Reshaping a minibinder against the PadR regulator

A tryptophan on a strand is the landmark of this site on PadR, a PadR family transcriptional regulator from Micrococcaceae. Lysines and arginines lie nearby, and helices supply a tyrosine, a proline and a leucine. The binder has 74 residues and meets the site with two helices.

Target sequence: MSDQREKIATNIRKGVLEYCVLASLASGDKYGLELAEALTARKLTAGEGSLYPLLARMKATGLVETYWEEGASGRKRKYYTITEHGHLMVGEFRGVWEAISMQVTDLLGEQHGIDS

Starting binder: SEARERALDRFEIFLDRIENYLDNPEIVEFAERFVDAFLARLRSGEPAEALRELIEDYEREFERELAELRAAAQ

Folding the sequences together gives this model.
């Protein structure tokens, strides 16, 4: 039972992961492992291996930028920062998510006969 | 620890190198496998040496992947 629930959740997470990444970066710049940890802590990852290819695509499409900061070994870590375009997309996503959530909830309420 | 931090730094550097090839689906699949394997071991609390050895194994596999891509592009 919980295995099927997790499969459903995983598919949903795949559809929203990009916007969850943006929302996480809106609270502060992070390097890749920090970002992975932040999303995992909220149970928002759909598969952590796909996070880095996603980040590369988000950079290529102007949703995030990167810069290097020195790590403990004297070597640099790549930090991700959300762009103005990225902030606009989080804003759009918030509205879309709210609307879809209401539409799904309303449909599910019809199945329970709440209005009958 | 400092050894664990150095392994984490090496992980990030290797991922940055891989990023240059992510227009290739084979390299995307490789990167996904590597990240999944590394994070699984990091979370299980494996020692820094095991993390470093995993990175080294994947670095060797990456060189083989690149050689195959170059051969296919001839």
């Amino acid at each position: 039972m919980s295995d099927q629930r997790e499969k459903i959740a995983t598919n949903i997470r795949k559809g929203v992961l990009e916007y969850c990444v943006l929302a996480s970066l809106a609270s502060g710049d992070k390097y890749g492992l920090e970002l992975a940890e932040a999303l995992t802590a909220r149970k928002l990852t759909a598969g952590e291996g796909s996070l880095y290819p996603l980040l590369a695509r988000m950079k290529a499409t102007g949703l995030v930028e990167t810069y290097w900061e020195e790590g403990a070994s004297g070597r640099k870590r790549k930090y991700y920062t959300i762009t103005e375009h990225g902030h606009l997309m989080v804003g759009e996503f918030r509205g879309v998510w709210e609307a879809i959530s209401m539409q799904v909830t309303d449909l599910l309420g019809e199945q329970h006969g709440i209005d009958s | 620890s400092e050894a664990r931090e150095r392994a984490l730094d090496r992980f990030e550097i290797f991922l940055d190198r891989i990023e240059n090839y992510l227009d290739n689906p084979e390299i995307v699949e490789f990167a996904e496998r590597f990240v999944d394997a590394f994070l699984a071991r990091l979370r299980s609390g494996e020692p820094a040496e095991a993390l470093r050895e995993l990175i080294e194994d994947y670095e060797r596999e990456f060189e083989r992947e690149l050689a195959e891509l170059r051969a296919a592009a001839q």

All structures here are predicted, and all binding outcomes are computed from them rather than measured. Each step makes one or two mutations in the best binder design so far.

Applied to the starting binder, D36E/L39M is predicted to be neutral for binding. On helix 2, E36 keeps the hydrogen bond to the backbone of target G49 and adds one to that of E48. M39 reaches target L33 as well as E48, while binder E32 leaves target S50. These changes bring no clear advantage, and the starting design stays.

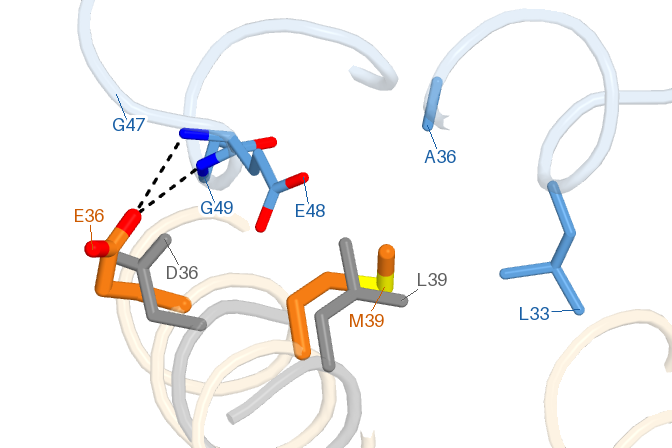
D36E/L39M near target L33, E48 and G49, with old side chains in gray, new ones in orange and target residues in blue. Throughout, dashed lines are the polar contacts of just the one model drawn; the text counts only contacts that most of the models share.

The E19L/L39Q variant is predicted to lose affinity. On helix 1, E19 forms salt bridges with target K59 and K78, which leucine gives up, settling against target Y52. Q39 touches target L33 and E48, and binder D36 now lies near the like charge of E48. Lost charge pairing is a plausible cause, though either mutation could contribute.

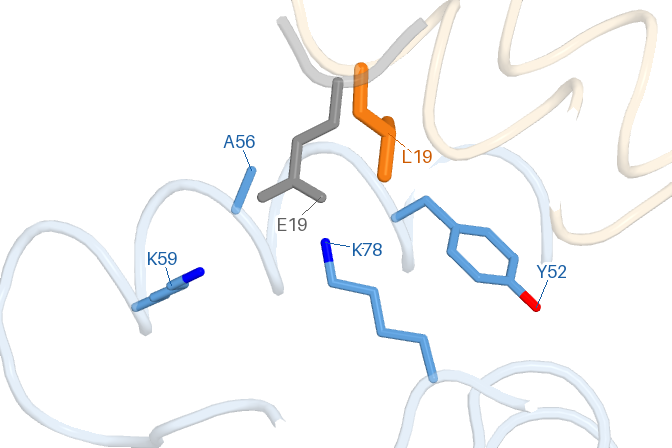
E19L with target Y52, A56, K59 and K78.

With L15I/L22E, the modelled binder is likely looser than the best design so far. I15 rests on target Y52 as leucine did, and loop position 22 goes from grazing target P53 and A56 to lying against A56. Binder E19 trades its bridge to target K59 for a hydrogen bond to Y80, and binder R43 loses its hydrogen bond to target T40. The mutations' effects cannot be separated.

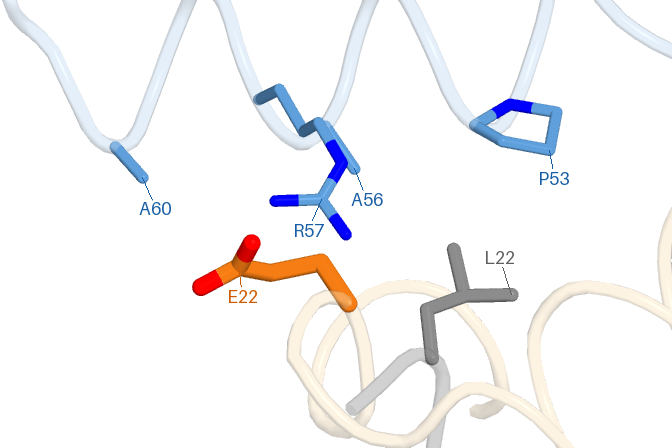
L22E beside target P53 and A56.

Versus the best design so far, E12T is predicted to bind far worse. E12, on helix 1, hydrogen bonds to the backbone of target L33, whereas threonine only leans on target W68. This position appears to need a polar anchor that threonine fails to supply.

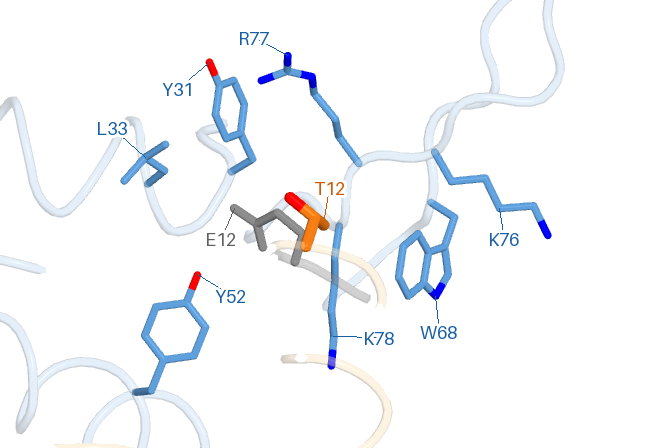
E12T among target L33, W68, R77 and K78.

Given E32T/V35R, the model expects greatly diminished binding. The original helix 2 residues cover target G49, S50 and Y52, but the variant cannot be placed reliably. Glycine lets a helix approach closely, so a bulky arginine may not fit, although neither mutation is tested alone.

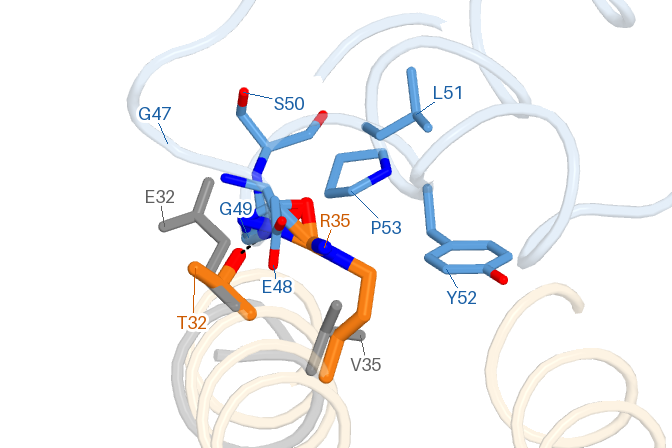
E32T/V35R near target G49, S50 and Y52.

Applied to this binder, A31H is predicted to be strongly detrimental. The helix 2 alanine only brushes target G49, while histidine reaches Y52 and P53. However, binder V28 leaves target P53, and binder E19 loses target K59. A rigid, polar ring may sit poorly on this nonpolar patch.

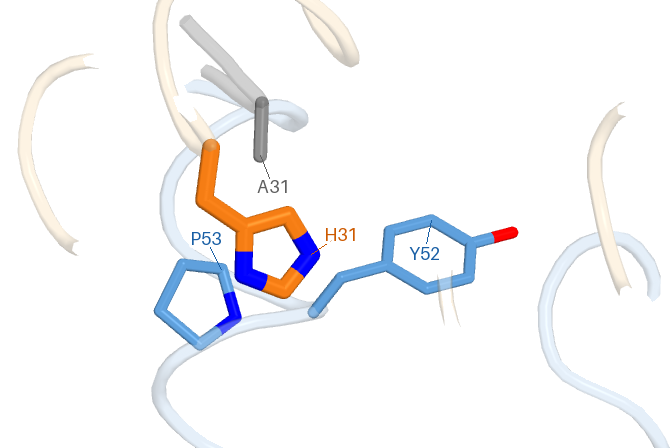
A31H with target Y52 and P53.

The R43N variant loses affinity in the prediction. R43, on helix 2, forms a salt bridge with target E48 and lies against T40, hydrogen bonding to it. Asparagine makes no lasting contact, suggesting that length and positive charge matter here.

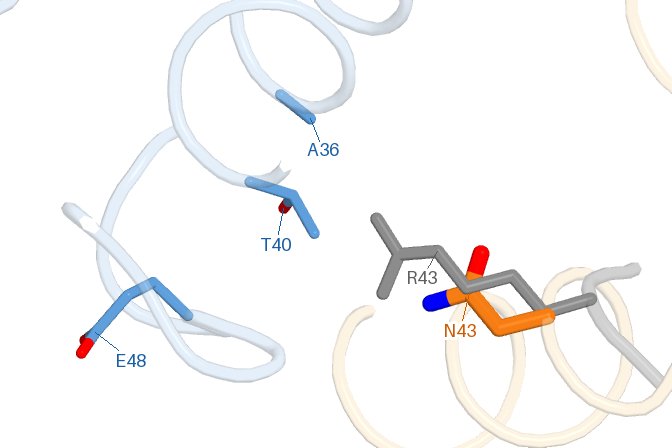
R43N near target T40 and E48.

With L8R/E19K, the modelled binder is likely much looser, and it has no dependable placement. L8 had rested on target L33, and E19 had paired with target K59 and K78. Both mutations add positive charge facing a basic surface, so repulsion is a reasonable guess.

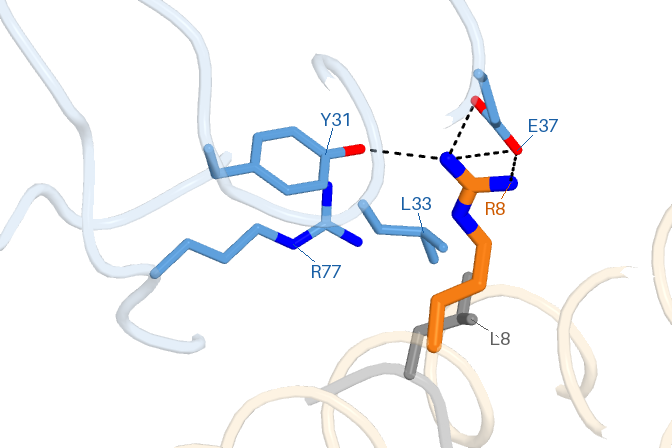
L8R near target L33 and R77.

Versus the best design so far, E12Y/R43N is predicted to bind far worse. It replaces the residues that anchor to the target's L33 backbone and E48, and no trustworthy complex emerges. R43N alone has a milder cost, so the bulky tyrosine probably adds to the damage.

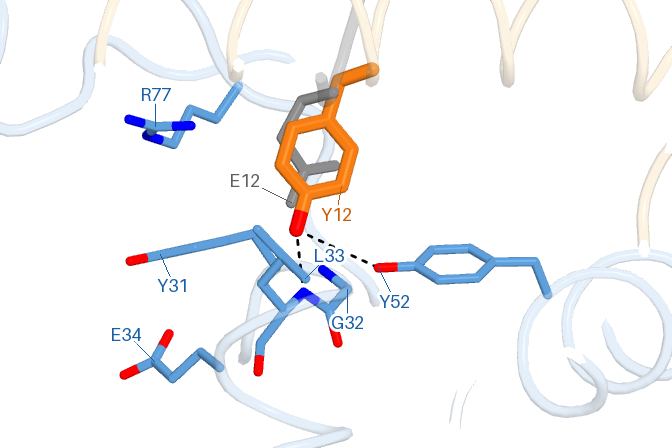
E12Y among target L33, Y52 and R77.

Given E12D/L39A, the model expects improved binding. The shorter D12 leaves the backbone of target L33 for that of K78 and nestles against W68 and K78. A39 still touches target E48. Binder L8 shifts from target L33 to R77, I13 gains target W68 and E32 gains target P53, though R43 loses its hydrogen bond to target T40. Helix 1 seems to settle toward the strands. The credit cannot be divided, and both mutations are carried forward.

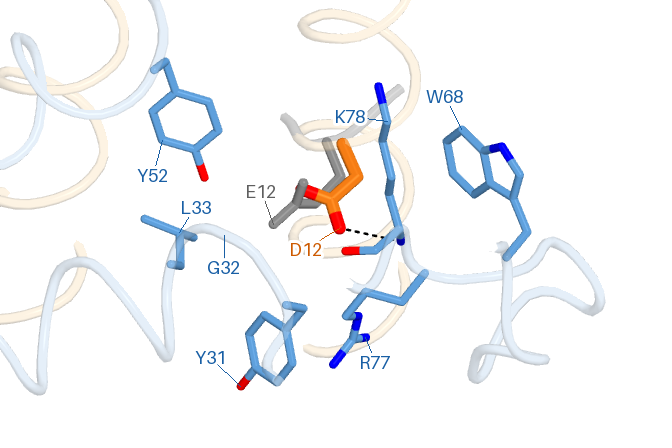
E12D among target L33, W68, R77 and K78.

Applied to this new binder, E5R/F11L is predicted to be strongly detrimental. On helix 1, E5 had a salt bridge with target R77, which arginine merely skims. L11 keeps target L33 but loses the phenylalanine's contact with Y52, and binder I13 leaves target W68. Both charge reversal and the missing ring could be responsible.

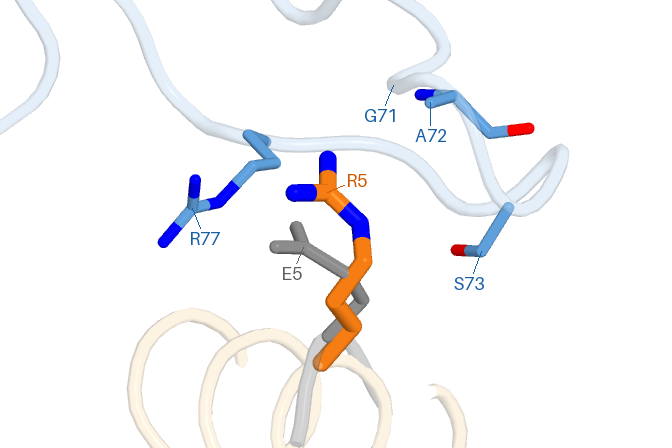
E5R near target A72, S73 and R77.

The R10E/L15A variant is predicted to keep about the same affinity. Position 10 goes from no stable contact to grazing target R75, and A15 still touches target Y52. Leucine's bulk may be dispensable here, but with no clear gain, neither mutation is kept.

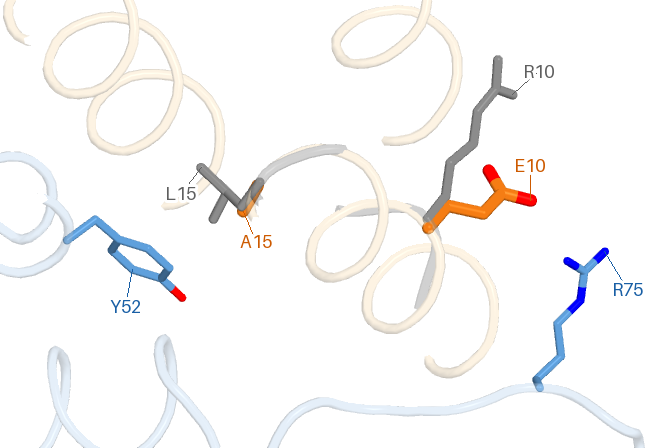
R10E/L15A with target Y52 and R75.

With A31M, the modelled binder is likely tighter than the best design so far. Alanine has no persistent contact, while methionine lies on target Y52 and P53. Histidine reached the same residues and likewise cost binder E19 its bridge to target K59, but this time binder V28 stays on P53. A flexible, nonpolar chain probably fits better, though the surrounding binder has also changed. A31M is kept.

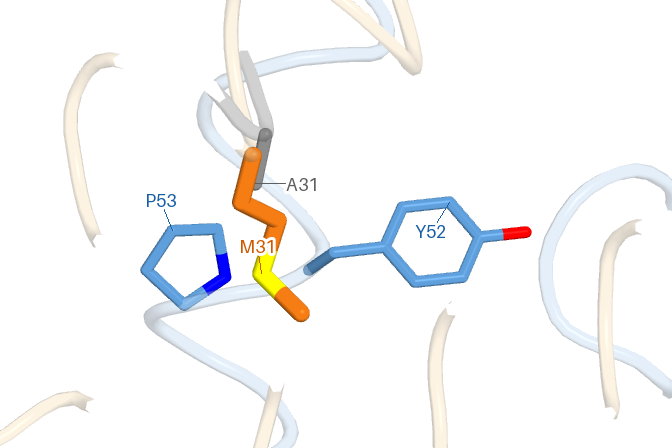
A31M with target Y52 and P53.

Versus the best design so far, D12Y/R43N is predicted to bind far worse, with no reliable binding position. It removes the aspartate that holds the backbone of target K78 and the arginine that pairs with target E48. As before, tyrosine at 12 seems to compound the cost of R43N.

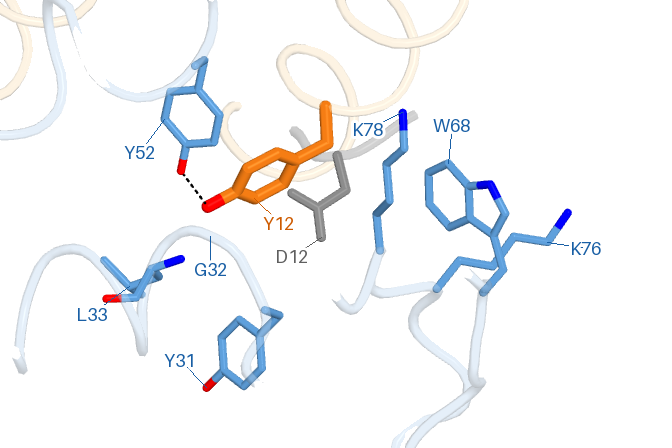
D12Y among target L33, W68 and K78.

Given D9S/E32I, the model expects improved binding. On helix 1, D9 had bridged to target R77, whereas S9 hydrogen bonds to the backbone of K76. Binder D12 takes over the R77 bridge, and binder E5 turns from R77 to a hydrogen bond with target S73. I32 covers target G49, S50 and P53 as glutamate did, but without a charge to shield from water. Either change could explain the gain, and both are kept.

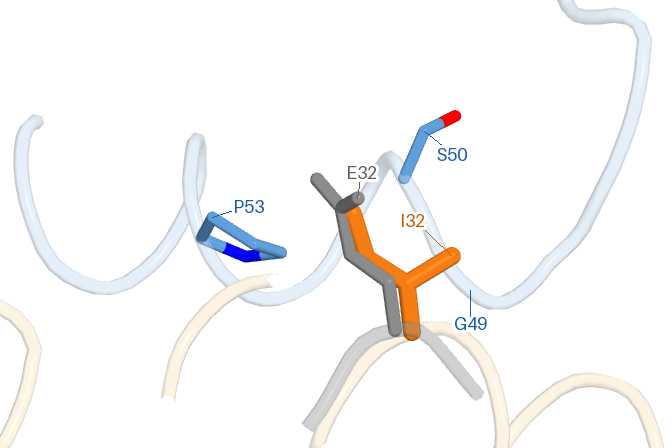
E32I against target G49, S50 and P53.

Applied to this binder, D16W/A39L is predicted to be detrimental. On helix 1, W16 still touches target W68 but forfeits the aspartate's salt bridge with K78. L39 adds contact with target L33, yet binder L8 and D12 both lose target R77. The larger side chains may unseat helix 1 from the strands.

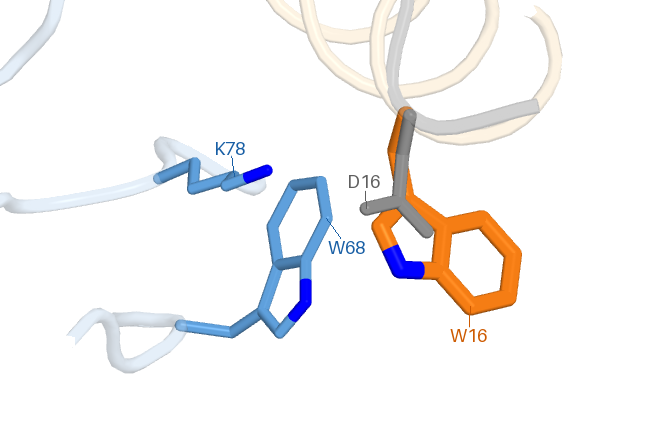
D16W with target W68 and K78.

The E19D/I32L variant is predicted to lose affinity. D19 keeps the bridge to target K78 but no longer reaches A56. L32 touches the same target residues as isoleucine, and binder E5 loses its hydrogen bond to target S73. These small changes do not clearly explain the decline.

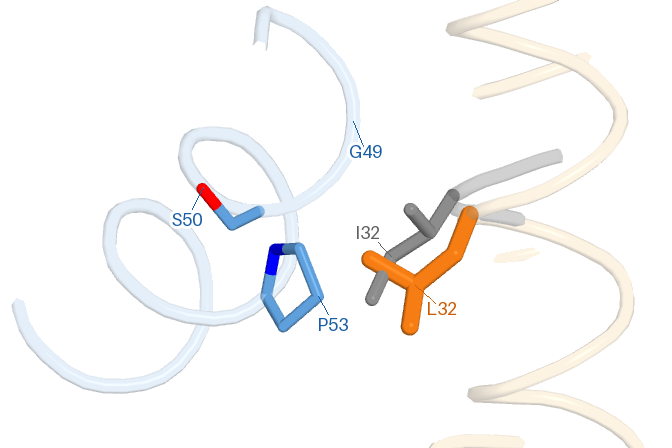
I32L against target G49, S50 and P53.

The best design overall carries D9S/E12D/A31M/E32I/L39A. It is predicted to bind far better than the starting binder, with a confidently modelled interface.

Final binder: SEARERALSRFDIFLDRIENYLDNPEIVEFMIRFVDAFAARLRSGEPAEALRELIEDYEREFERELAELRAAAQ

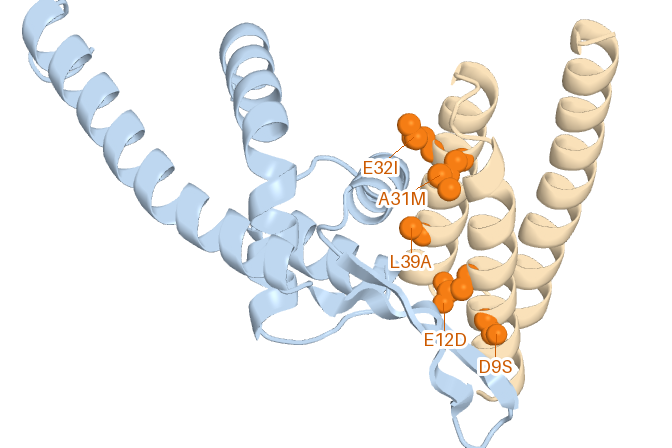
The final complex, with the target in pale blue, the binder in pale orange and side chains that differ from the start as orange spheres.

Along helix 1, the predictions favor acidic and small polar side chains facing the target's basic strands. Aspartate at 12 is central, touching target W68, pairing with R77 and hydrogen bonding to the K78 backbone. Binder D16 and E19 pair with target K78, while S9 and E5 hydrogen bond to the target's K76 backbone and S73. Binder L8 and I13 add nonpolar contact with target R77 and W68.

Over target L33 and the stretch from G49 to P53, the predictions favor nonpolar residues: phenylalanine at binder position 11, methionine at 31, isoleucine at 32 and valine at 35. Near target E48, alanine suffices at 39, and 43 calls for a long, positive arginine.

They disfavor threonine or tyrosine at 12, histidine at 31 and asparagine at 43. On the weaker evidence of paired mutations, they also argue against positive charge at 5, 8 or 19, tryptophan at 16 and arginine at 35.